Substitutions in a minibinder against an Apea-like HEPN domain

The binder covered a largely helical surface of the Apea-like HEPN domain-containing protein from Nitrospirota, where leucines lay among acidic and basic side chains. It was a 64-residue minibinder with two helices joined by a loop. All structures and binding outcomes described here were computed, and none was measured.

Target sequence: MHRALDKVRSQALCDRLHRARSWINAANALPVEQKHAQFTFFYIAFNALYGHRRYEGSREENAKDREEFLKRIRTLRDYERRAGQDCLRGVLGKCQDQCGKLILNYFLRDTYWRKERTSKELQRDFSLQRRLADQEYAKGCYDLQLDLILKRLNVLRNQVFHGCVTYGPGSKGLSSLMDGLTVIRELVPAFYALMDKYGQHLNWPAIPYPRVGSDAHPTVDEWE

Starting binder: MKMSSEEKKEAKEDAKDRAKEIIRMARILIESVKEGLYSDEEAKELMKALLEIIKDLIKQIKKL

1. E13F and R18H, both in the first helix, gave a predicted gain over the starting design. Binder Glu13 had lacked a steady partner, whereas Phe13 lay against target Arg59, Glu60 and Ala63. Binder Arg18 had touched target Trp113 near the like-charged Arg117; His18 instead hydrogen-bonded to target Arg117 and Asp125. Added packing and reduced repulsion may both have helped, and the pair was carried forward as the current lead.

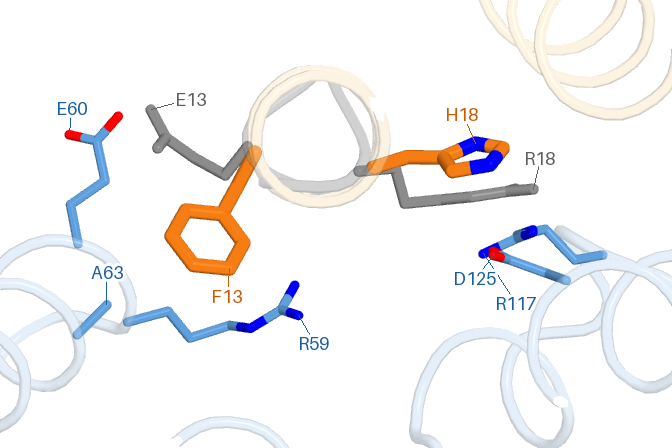
R18H and E13F near target Arg59, Glu60, Ala63, Arg117 and Asp125, with old side chains gray, new ones orange and target residues blue. Throughout, dashed lines are the polar contacts of just the one model drawn; some don't hold up in repeat predictions, and the text doesn't count them.

2. L29M, A49D and I53H brought a large predicted loss against the current lead. Binder Met29 still touched target Leu132, but in the second helix Asp49 set a charge against target Leu128. Binder His53 kept target Asp125 while losing the isoleucine's contacts with Arg124 and Leu128. Polar groups probably suited this leucine poorly.

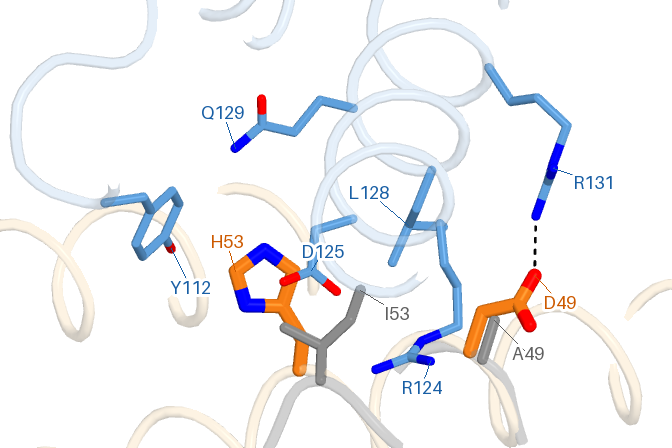
I53H and A49D near target Arg124, Asp125 and Leu128.

3. A large predicted loss followed E10R, F13V and L46F. The variant could not be placed reliably, so its contacts were unknown. Reversing binder Glu10 presumably turned a salt bridge with target Arg59 into repulsion, while valine offered less packing surface than Phe13. Binder Leu46 had only grazed target Leu128 and Arg131.

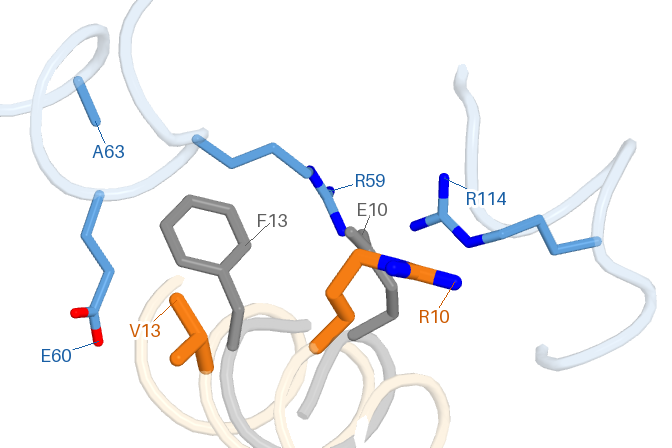
E10R and F13V, overlaid on the earlier pose, near target Arg59, Glu60 and Ala63.

4. F13D with I53K produced a large predicted loss. Binder Asp13 hydrogen-bonded to the backbone of target Glu60, but faced its negative charge and no longer reached Ala63. Binder Lys53 paired with target Asp125, yet approached the positive Arg109 and gave up Leu128. The new polar bonds apparently did not repay the repulsion and lost packing.

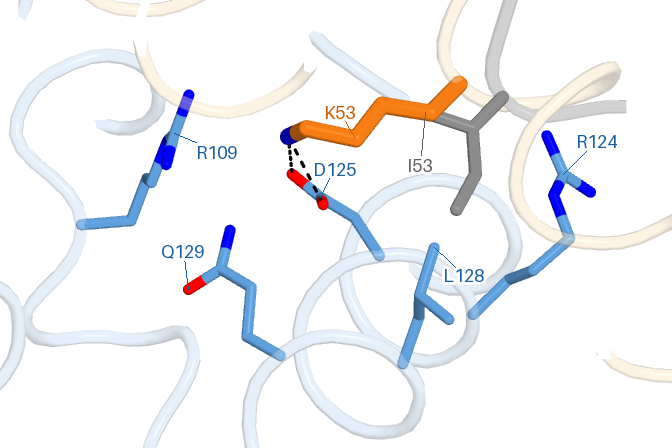
I53K near target Arg109, Asp125 and Leu128.

5. For E10V and E52Q, the predicted loss was large. Binder Val10 only brushed target Arg59, which the glutamate had held in a salt bridge, and nearby binder Asp14 lost its bridge to target Arg114. Binder Gln52 stayed against target Arg124 without the former negative charge. Removing acids beside these arginines probably weakened the modelled attraction.

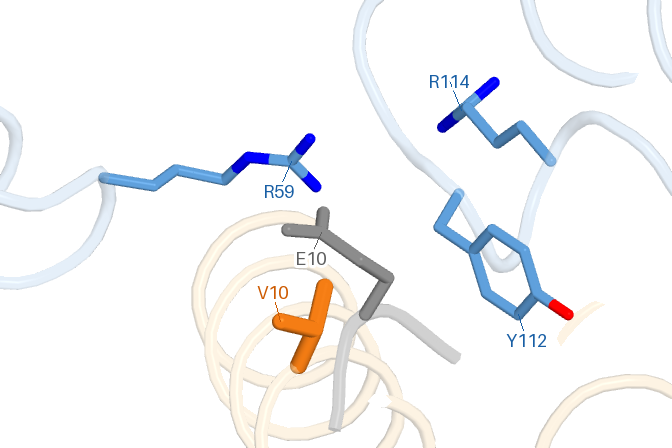
E10V near target Arg59, Tyr112 and Arg114.

6. E21K, L29D and E35V, all in the first helix, led to a large predicted loss. No dependable binding arrangement emerged. Binder Glu21 had bridged target Arg109 and Lys151 and hydrogen-bonded to Gln129, so lysine there likely met repulsion. The other substitutions replaced a nonpolar partner of target Leu132 with an acid and removed the acid paired with target Lys139.

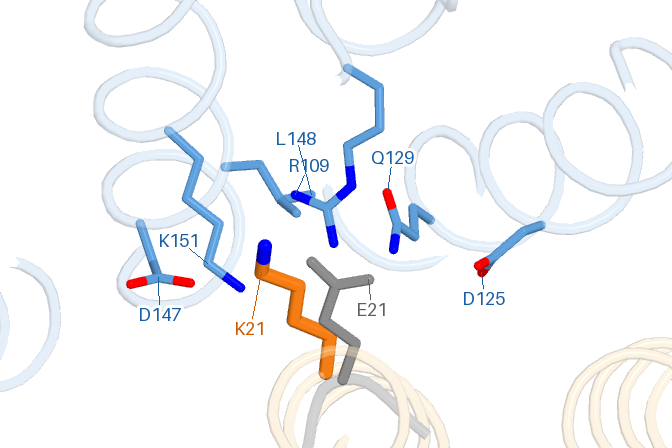
E21K, overlaid on the earlier pose, near target Arg109, Gln129 and Lys151.

7. Combining H18S and R24W resulted in a large predicted loss. The short binder Ser18 merely skimmed target Trp113, lacking the histidine's hydrogen bonds to Arg117 and Asp125. Binder Trp24 spread over target Asp143, Leu144 and Asp147, but forfeited the arginine's salt bridge to Asp147. Aromatic packing seemed a poor exchange for these polar interactions.

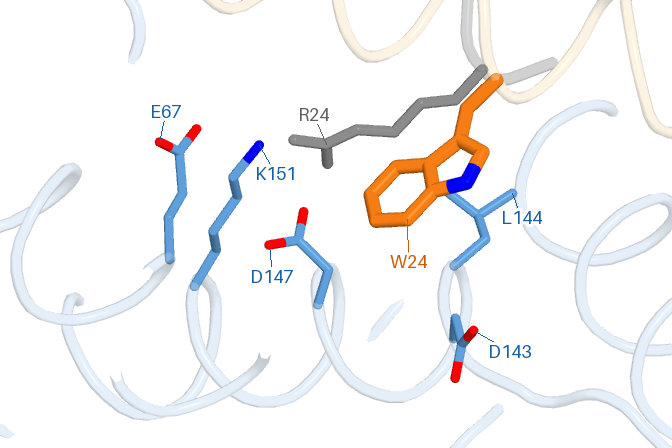
R24W near target Asp143, Leu144 and Asp147.

8. I28L, E52A and D56W caused a large predicted loss. The binder shifted to a different pose, with its Trp56 on target Ala26, Leu30 and Phe41 and its Ala52 on target Gln34. Both positions had previously presented acids to target Arg124. Binder Leu28 had no stable contact, whereas isoleucine had met target Leu132 and Leu144. The rearrangement obscured each substitution's part.

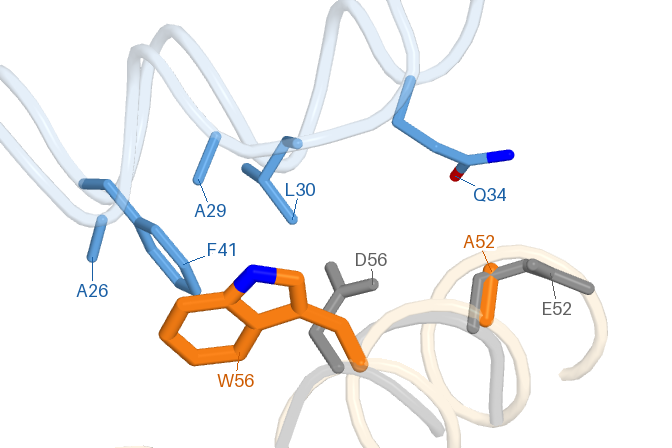
D56W and E52A, with the old binder overlaid on the new pose, near target Ala26, Leu30, Gln34 and Phe41.

9. H18R, K20A and R24K gave a predicted loss. The restored binder Arg18 paired with target Asp125 but again stood near Arg117, and binder Ala20 lost the lysine's salt bridge to target Glu67. Binder Lys24 preserved the bridge to target Asp147, making the other two substitutions the likelier causes.

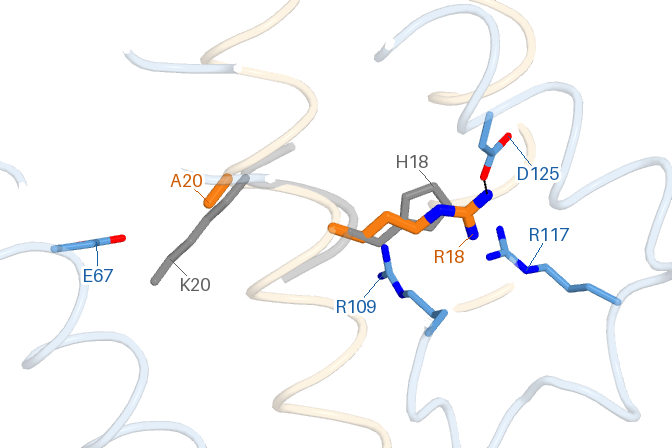
H18R and K20A near target Glu67, Arg117 and Asp125.

10. A large predicted loss accompanied D17E and E21G. Binder Asp17 and Glu21 had each formed salt bridges with target Arg109 and Lys151. The longer Glu17 instead lay near the like-charged target Glu67, and binder Gly21 made no lasting contact. Dismantling this charge network was a plausible cause, and glycine may also have loosened the helix.

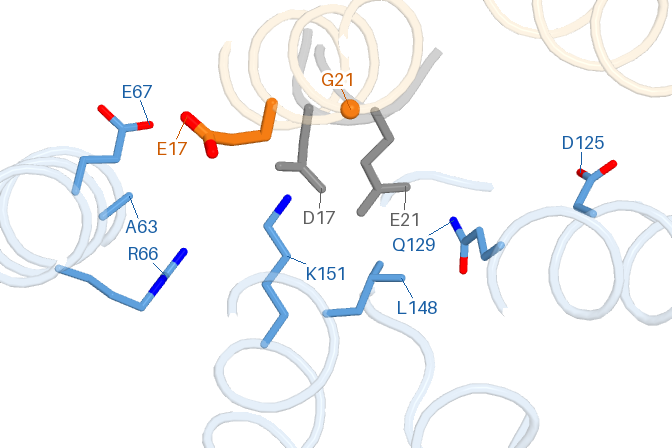
E21G and D17E near target Glu67, Gln129 and Lys151.

11. With A11L, L50K and I53M came a large predicted loss. The binder's placement was too uncertain to assign new contacts. Its Leu50 and Ile53 had both rested on target Leu128, whereas its Ala11 had scarcely reached target Glu116. A lysine in that nonpolar contact was a likely liability, although it was not tested alone.

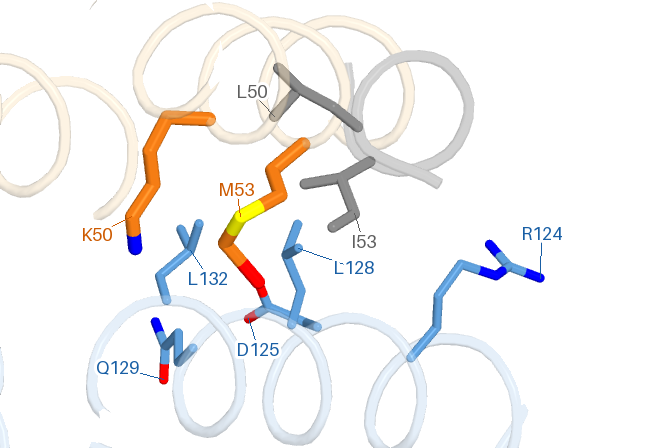
I53M and L50K near target Arg124, Asp125 and Leu128.

12. K16L, E35L and E42R yielded a large predicted loss. Binder Leu35 could not keep the salt bridge to target Lys139, and binder Arg42 faced target Arg131 with a like charge where glutamate had paired with it. Binder position 16 lost only a marginal contact with target Glu60. The missing charge pairs offered the simplest explanation.

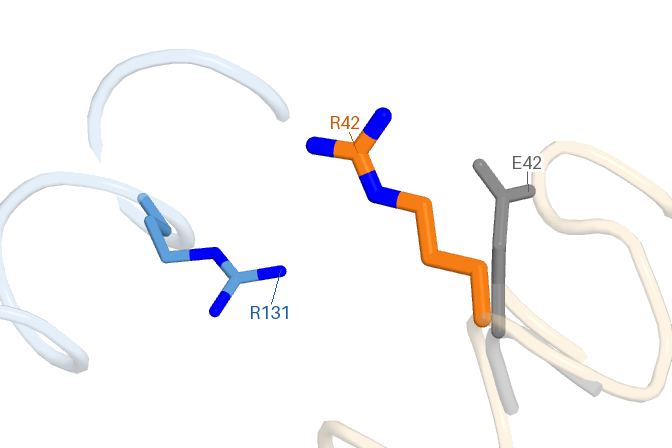
E42R near target Arg131.

13. I28W in the first helix and Y38W in the loop incurred a large predicted loss. Binder Trp28 touched target Leu132 and Glu136 and hydrogen-bonded to the Leu132 backbone, but lost the isoleucine's contact with Leu144. Binder Trp38 lay on target Gln135, as tyrosine had. Binder Glu42 also lost its bridge to target Arg131, but these changes did not readily explain so large an effect.

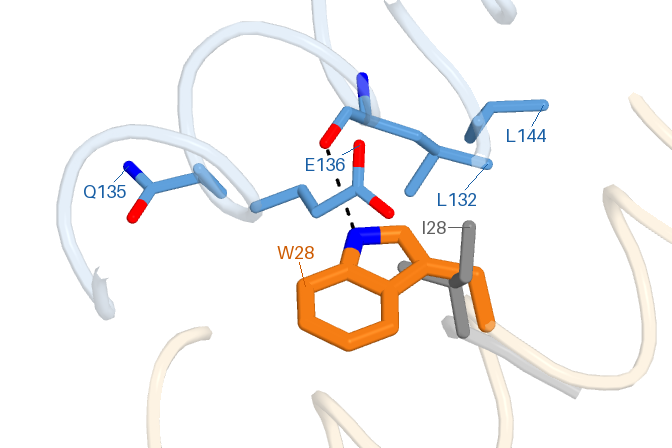
I28W near target Leu132, Glu136 and Leu144.

14. The outcome of K16E, A49G and E52D was a large predicted loss. Binder Glu16 lost the lysine's light contact with target Glu60, and the shorter binder Asp52 hardly reached target Arg124. Binder Gly49, like alanine, only grazed target Leu128. These modest changes explained little, though glycine and aspartate may have destabilized the second helix.

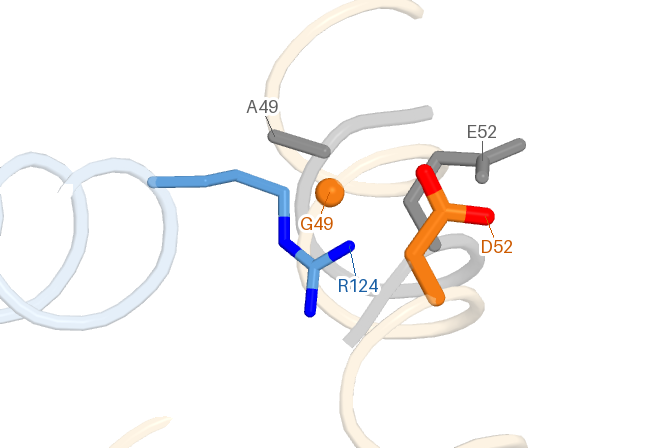
E52D and A49G near target Arg124.

15. R24K, I28V and I53V delivered a predicted gain and were retained. Binder Lys24 kept the salt bridge to target Asp147 without the arginine's close approach to Lys151. Binder Val28 held target Leu132 and Leu144 and added Glu136. Binder Val53 stayed on target Arg124 and Asp125 but left Leu128, which binder Ala49 now met more fully. Smaller side chains of the same character may have fitted better, even though binder Glu42 lost its bridge to target Arg131.

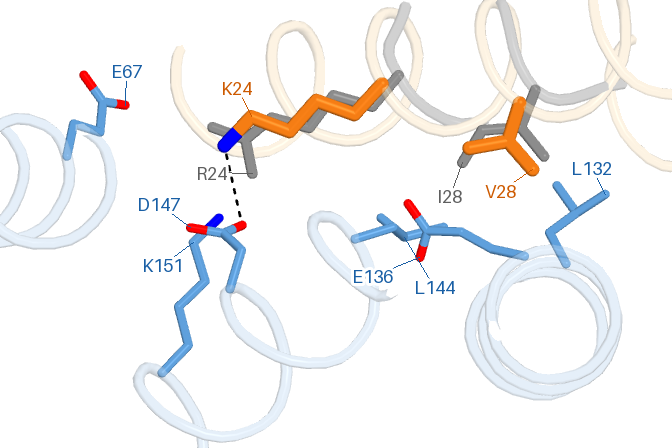
I28V and R24K near target Leu132, Leu144, Asp147 and Lys151.

The best design came from step 15 and carried E13F, R18H, R24K, I28V and I53V. It represented a predicted gain over the start, with a confidently modelled interface.

Final binder: MKMSSEEKKEAKFDAKDHAKEIIKMARVLIESVKEGLYSDEEAKELMKALLEVIKDLIKQIKKL

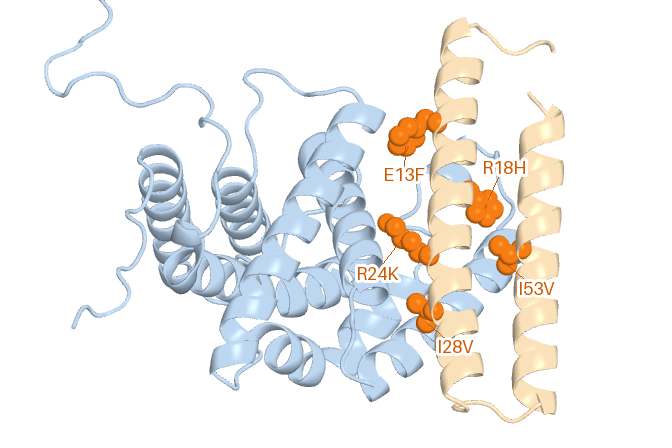
The final complex, with the target pale blue, the binder pale orange and side chains differing from the start as orange spheres.

The predictions favored a first helix that matched the target's charges. Binder acids belonged at 10 and 14 for target Arg59 and Arg114, at 17 and 21 for target Arg109 and Lys151, and at 35 for target Lys139, with a base at 24 for target Asp147. Binder Phe13 supplied aromatic packing, and His18 a hydrogen bond to target Arg117 without arginine's positive charge.

Over target Leu128, Leu132 and Leu144, the predictions favored small or medium nonpolar side chains at binder positions 25, 28, 29, 49 and 50, with valine alongside at 53. They disfavored variants that removed or reversed the paired acids, put charges against the leucines, introduced glycine into a helix, or placed tryptophan at binder positions 24, 28 or 56. Because substitutions always came in groups, each preference at a single position remained an inference.